# Reshaping a minibinder against a Methylomonas DNA-binding protein

The target is a DNA-binding protein from Methylomonas.

Target sequence: MPVLSTVNQFTDKHQAFTKGGLRALIFNENSNGLAKAGAVVRLGRKVLIDEAKFFAWVESQNAGAA

Starting binder: SKSKREILLEELELMVEEAKKLKLKKPDNREENRNIVALLKKVLASPENYSTEEIEKIDRLAIHYLYDIADDEAPELEPFLKEFDRRF

Predicted structure:
């Protein structure tokens, strides 16, 4: 079962991230690869983060830097 | 009838007025609320500087924020969001 969180719930659990930062990532989801990763789940107008896919995406952003 | 762009701008007008009323306790929520209000005001002051696609993205951002803040510490927003969704 995927762990789905709102931005507010996510940042309460993962304090390295800010609410504004995550909303900006989601705002740009079609250009930064986040949407392709499947990390953003939309239920009507409600927006949720699939945490496993989000962190997989984070890892992918760092693989090229290594 | 109203265009998509006109509908989106009406949504921004309603959302900015509702966001301005919020009395938030958490400092990071207060900061985020100020930033959202500032963004919506900027768009509404000079909508000709924004494409319909840009306005739609900003509309989605503001709606996303309002749903999250309602869940977090502003349940008084629930009637607004219900009526907002019914209307638009």

All structures and outcomes here are computed rather than measured, and real binding may differ.

## Round 1: P27E

Problem: Were the binder to carry P27E, how would it be expected to fare against the starting design?

Solution: Likely on par. Neither proline nor glutamate at this helix 2 position keeps a steady target contact. Elsewhere, binder I63 loses its contact with target R45, at no evident cost. The start remains the running best.

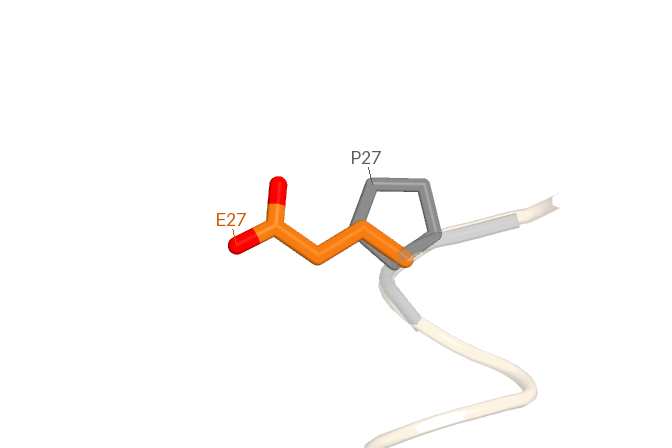
P27E is shown with the old side chain gray and the new one orange; target residues, blue in these close-ups, are too distant to appear here. In every panel, a dashed line is a polar contact in that particular model; some don't hold up in repeat predictions, and the text doesn't count them.

## Round 2: D28E/H64L

Problem: Is D28E/H64L predicted to gain affinity?

Solution: No, predicted affinity falls. Binder D28 forms a salt bridge with target K19, while binder H64 hydrogen-bonds to target R23 and rests against target I26 and V47. Leucine cannot make that hydrogen bond, but the variant has no reliable placement, and either replacement could be responsible. Neither is kept.

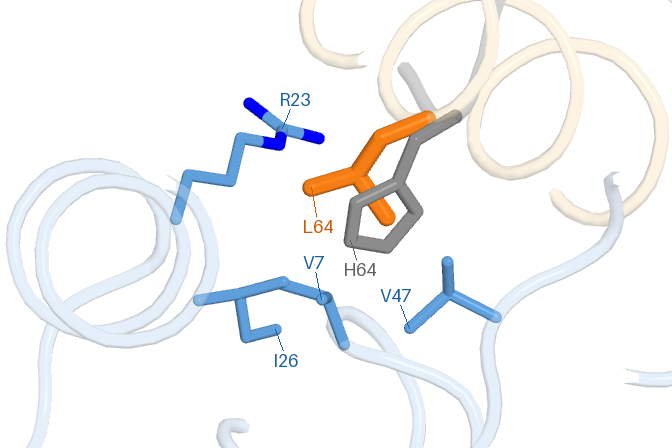
H64L is shown with target V7, R23, I26 and V47.

## Round 3: H64Q/D68Q

Problem: Will H64Q/D68Q let the modelled binder engage the target more strongly?

Solution: No, far less strongly, by prediction. Binder D68, on helix 3, touches target T6, hydrogen-bonds to the backbone of target V7 and pairs with target R23. Glutamine lengthens that side chain and removes its charge, while the binder also loses the H64 ring. No dependable complex emerges, and both replacements are dropped.

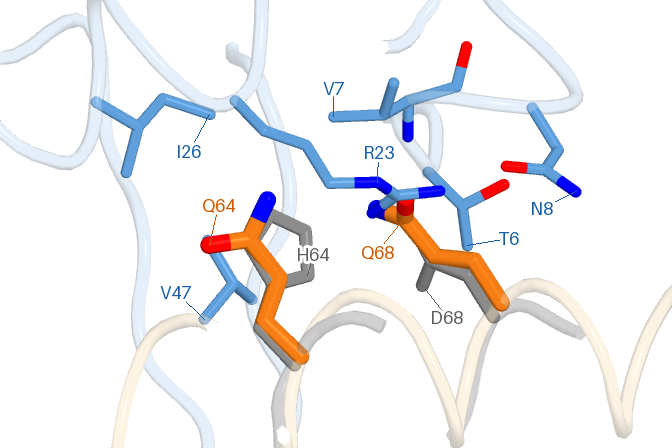
H64Q/D68Q is overlaid on the earlier pose, with target T6, V7, N8, R23, I26 and V47.

## Round 4: K57R/D68N

Problem: Can you tell me whether K57R/D68N improves predicted affinity?

Solution: No, it drops sharply, and the binder's placement becomes uncertain. Binder K57 lies against target F27, and arginine keeps its charge. Asparagine keeps the size of binder D68 but is neutral, so losing the salt bridge to target R23 seems the likelier cause. The pair is discarded.

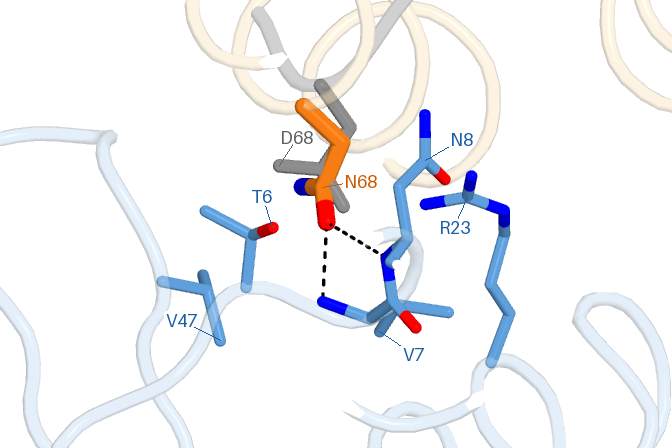
D68N is shown with target T6, V7, N8, R23 and V47.

## Round 5: D68L

Problem: If D68L went into the binder, would the modelled complex be more or less stable?

Solution: Much less stable, in the prediction, with no trustworthy pose. Here position 68 changes alone. Leucine's side chain can neither accept a hydrogen bond from the target V7 backbone nor balance the charge of target R23, which suggests these polar contacts anchor the binder. D68 stays.

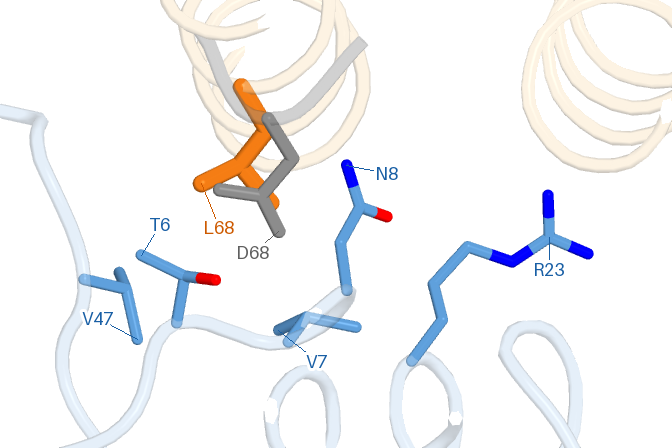
D68L is shown with target T6, V7, N8, R23 and V47.

## Round 6: D68S/D85Y

Problem: Following D68S/D85Y, how does predicted binding compare with the running best?

Solution: It is expected to be far worse. The binder gives up two acids, D68 facing target R23 and D85, on helix 4, facing target R45. No convincing arrangement results. Losing D68 could suffice, so the effect of D85Y is unknown. Both are rejected.

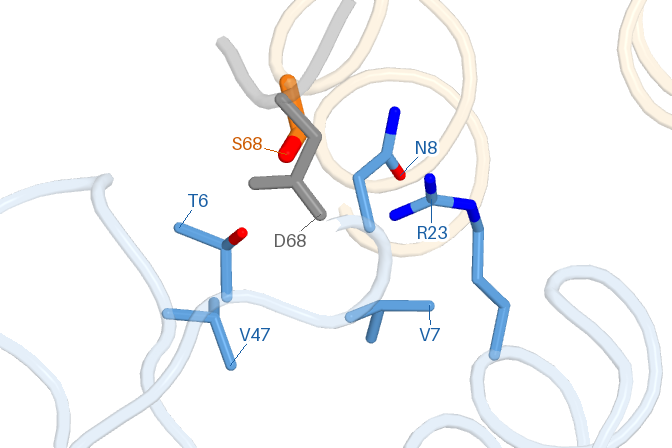
D68S is overlaid on the earlier pose, with target T6, V7, N8, R23 and V47.

## Round 7: E11M

Problem: Were the binder to carry E11M, how would it be expected to fare?

Solution: Likely better than the running best. Binder E11, on helix 1, forms a salt bridge with target R45, whereas methionine only grazes it. The contacts do not explain the gain, though the bridge may be dispensable because binder D85 also pairs with that arginine. E11M is carried forward.

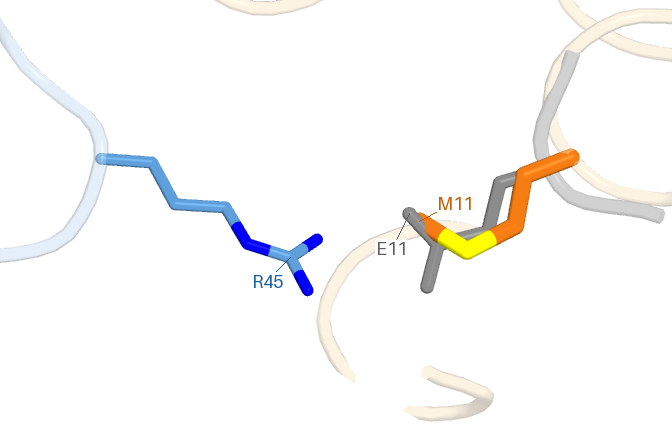
E11M is shown with target R45.

## Round 8: R60E/H64Y

Problem: Does R60E/H64Y bring a predicted gain in affinity?

Solution: No, it greatly reduces predicted affinity. Binder R60 has no steady partner in the running best, while binder H64 sits against target R23, I26 and V47. A larger tyrosine might crowd that site, but the pose is unresolved and the charge reversal may contribute. Neither is retained.

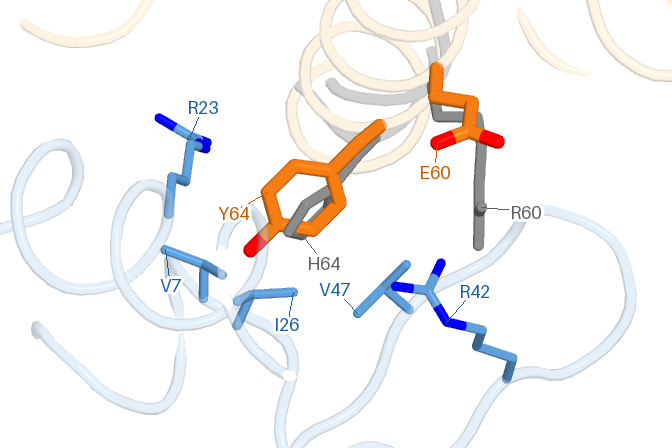
R60E/H64Y is shown with target V7, R23, I26, R42 and V47.

## Round 9: K57M/L61Y

Problem: Will K57M/L61Y let the modelled binder engage more strongly?

Solution: No, predicted binding is far weaker. Binder K57 and L61 both lean on target F27; M57 merely brushes it, and Y61 keeps only leucine's contact with target R23. Binder E32 and I63 also lose packing against target R23 and R45, respectively. New salt bridges, from binder K26 to target D12 and binder D71 to target K46, apparently cannot compensate. The pair is dropped.

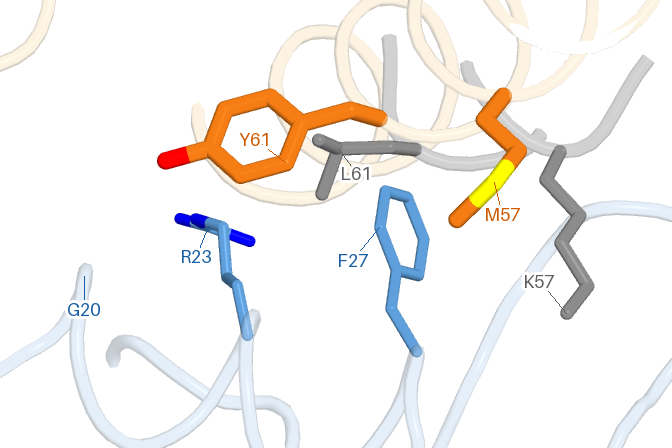
K57M/L61Y is shown with target G20, R23 and F27.

## Round 10: H64S/I69L

Problem: Would you say H64S/I69L improves predicted affinity?

Solution: Yes, it improves greatly. Binder S64 keeps histidine's contact with target V47 but not those with target R23 and I26. Binder L69, like isoleucine, just skims target N8. Elsewhere, binder D71 gains a salt bridge with target K46, and binder L61 and D68 lose packing against target R23, although the D68 salt bridge survives.

A smaller residue at 64 may let helix 3 settle more favorably, but neither replacement is tested alone. Both join E11M in the running best.

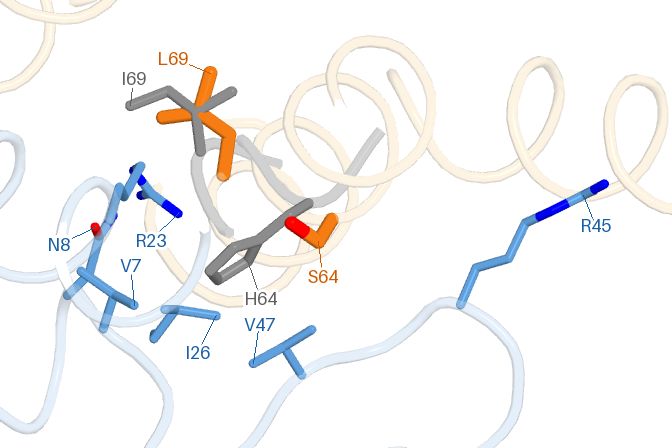
H64S/I69L is shown with target V7, N8, R23, I26, R45 and V47.

## Round 11: R5K/D28S

Problem: If R5K/D28S went in, would the modelled complex be more or less stable?

Solution: About equally stable, by prediction. Binder position 5 has no lasting contact either way. Binder S28 trades the salt bridge with target K19 for a hydrogen bond, but also removes a negative charge near target D12. These effects may cancel. The running best stands.

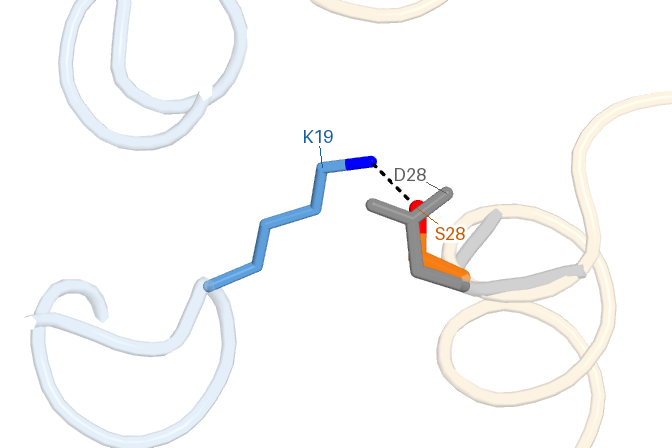
D28S is shown with target K19.

## Round 12: R5K

Problem: Following R5K alone, how does predicted binding compare?

Solution: It is expected to be comparable. This helix 1 replacement preserves the positive charge, and neither side chain steadily engages the target. It is not adopted.

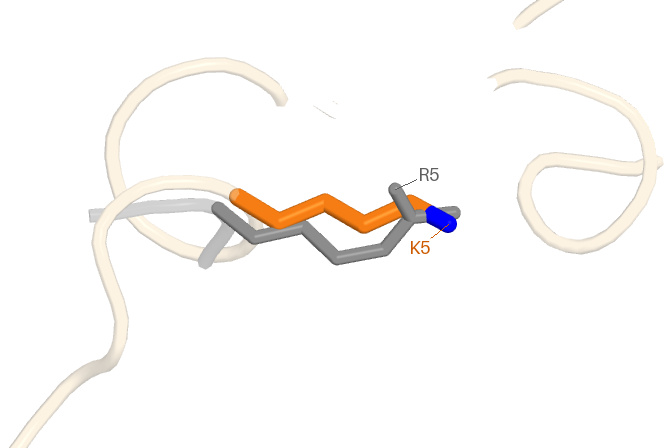
R5K is shown with no target residue near enough to draw.

## Round 13: M11L/D68Q

Problem: Were the binder to carry M11L/D68Q, how would it be expected to fare?

Solution: Likely far worse, with no reliable placement. Binder M11 scarcely reaches target R45, but binder D68 now hydrogen-bonds to the target's T6 and V7 backbone, touches its N8 and pairs with its R23. Disturbing that network is the more plausible cause. Neither replacement is kept.

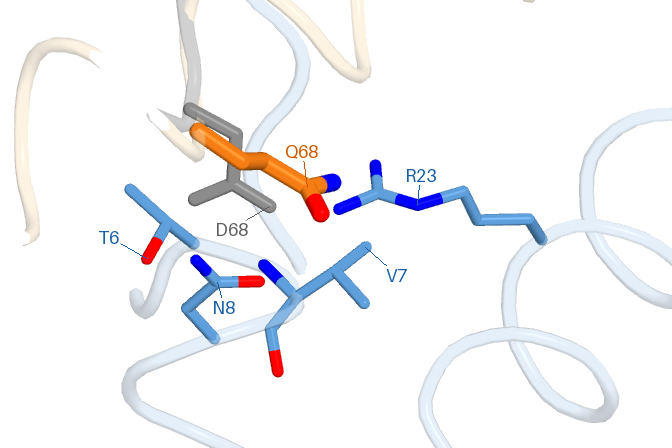
D68Q is overlaid on the earlier pose, with target T6, V7, N8 and R23.

## Round 14: K57Y/I58V

Problem: Is K57Y/I58V predicted to gain affinity?

Solution: No, predicted affinity falls steeply. Binder Y57 still meets target F27, but shortening binder I58 to valine loses its contact with that ring. Binder L61 regains contact with target R23. Thinner hydrophobic cover on F27 may explain the loss, though the tyrosine could also matter. Both are discarded.

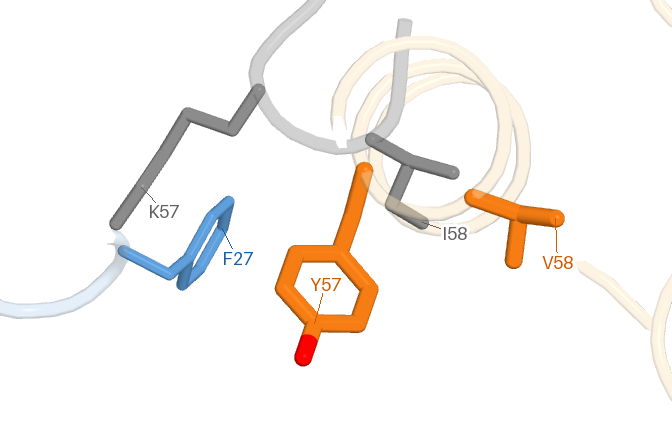
K57Y/I58V is shown with target F27.

## Round 15: K20E

Problem: Can you tell me whether K20E improves predicted affinity?

Solution: No, it holds steady. Binder position 20, on helix 1, has no persistent target contact with either charge, which probably explains the tolerance. K20 stays.

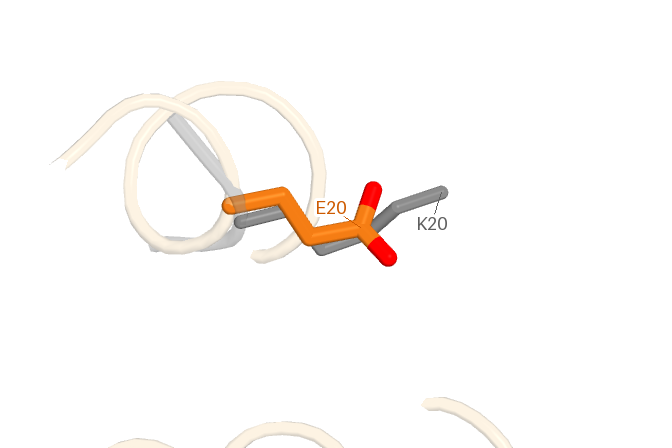
K20E is shown with no target residue near enough to draw.

## Round 16: K20E/D28S

Problem: If K20E/D28S went in, would the modelled complex be more or less stable?

Solution: Predicted stability is about the same. Binder position 20 still lacks a partner, and binder S28 again hydrogen-bonds to target K19, giving up a salt bridge while presumably easing repulsion from target D12. Neither is carried forward.

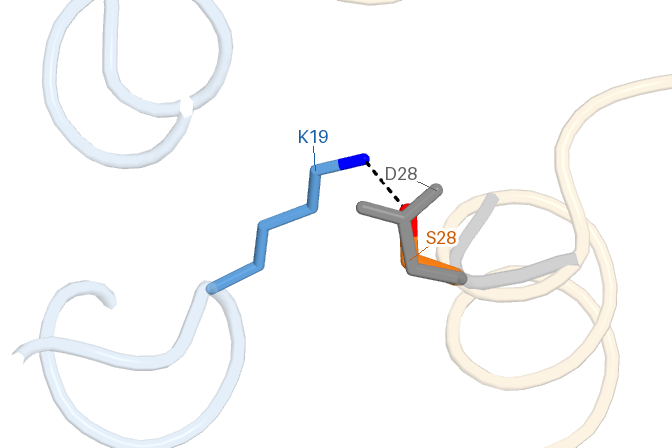
D28S is shown with target K19.

## What this target wants from a binder

The best design overall carries E11M/H64S/I69L. It is predicted to bind far better than the start, with a confidently modelled interface.

Final binder: SKSKREILLEMLELMVEEAKKLKLKKPDNREENRNIVALLKKVLASPENYSTEEIEKIDRLAISYLYDLADDEAPELEPFLKEFDRRF

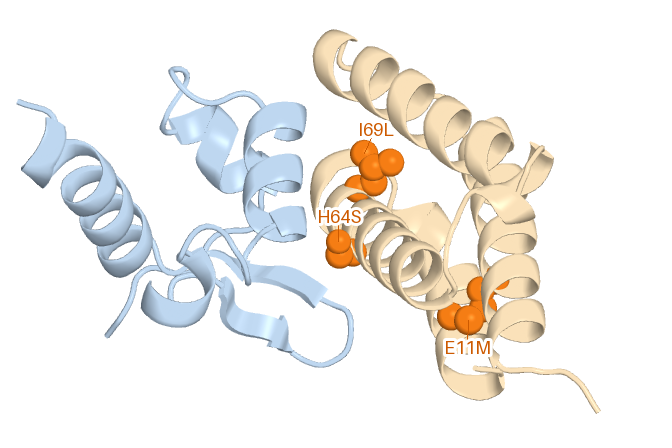
The final complex shows the target pale blue, the binder pale orange and the E11M/H64S/I69L side chains as orange spheres.

The predictions favor an interface built on binder helix 3, with aspartate at 68 offering a short, charged group to target T6, V7 and R23. Every variant lacking it fares far worse, even with a similar amide. They also favor K57, I58 and L61 laying their aliphatic carbons against target F27; both pairs that introduce tyrosine there do poorly. Small serine at binder 64 is favored together with leucine at 69, whereas leucine, glutamine and tyrosine at 64 appear only in losing pairs.

Around this core, the favored design sets binder acids E32, D71 and D85 against target R23, K46 and R45, respectively, and surrounds R45 with binder I63, Y67 and F84, though none of these is tested alone. Methionine is preferred to glutamate at binder 11, and position 28 accepts aspartate or serine. The replacements at binder 5, 20 and 27 change little. Above all, the predictions argue against neutralizing binder D68 or loosening the packing around target F27.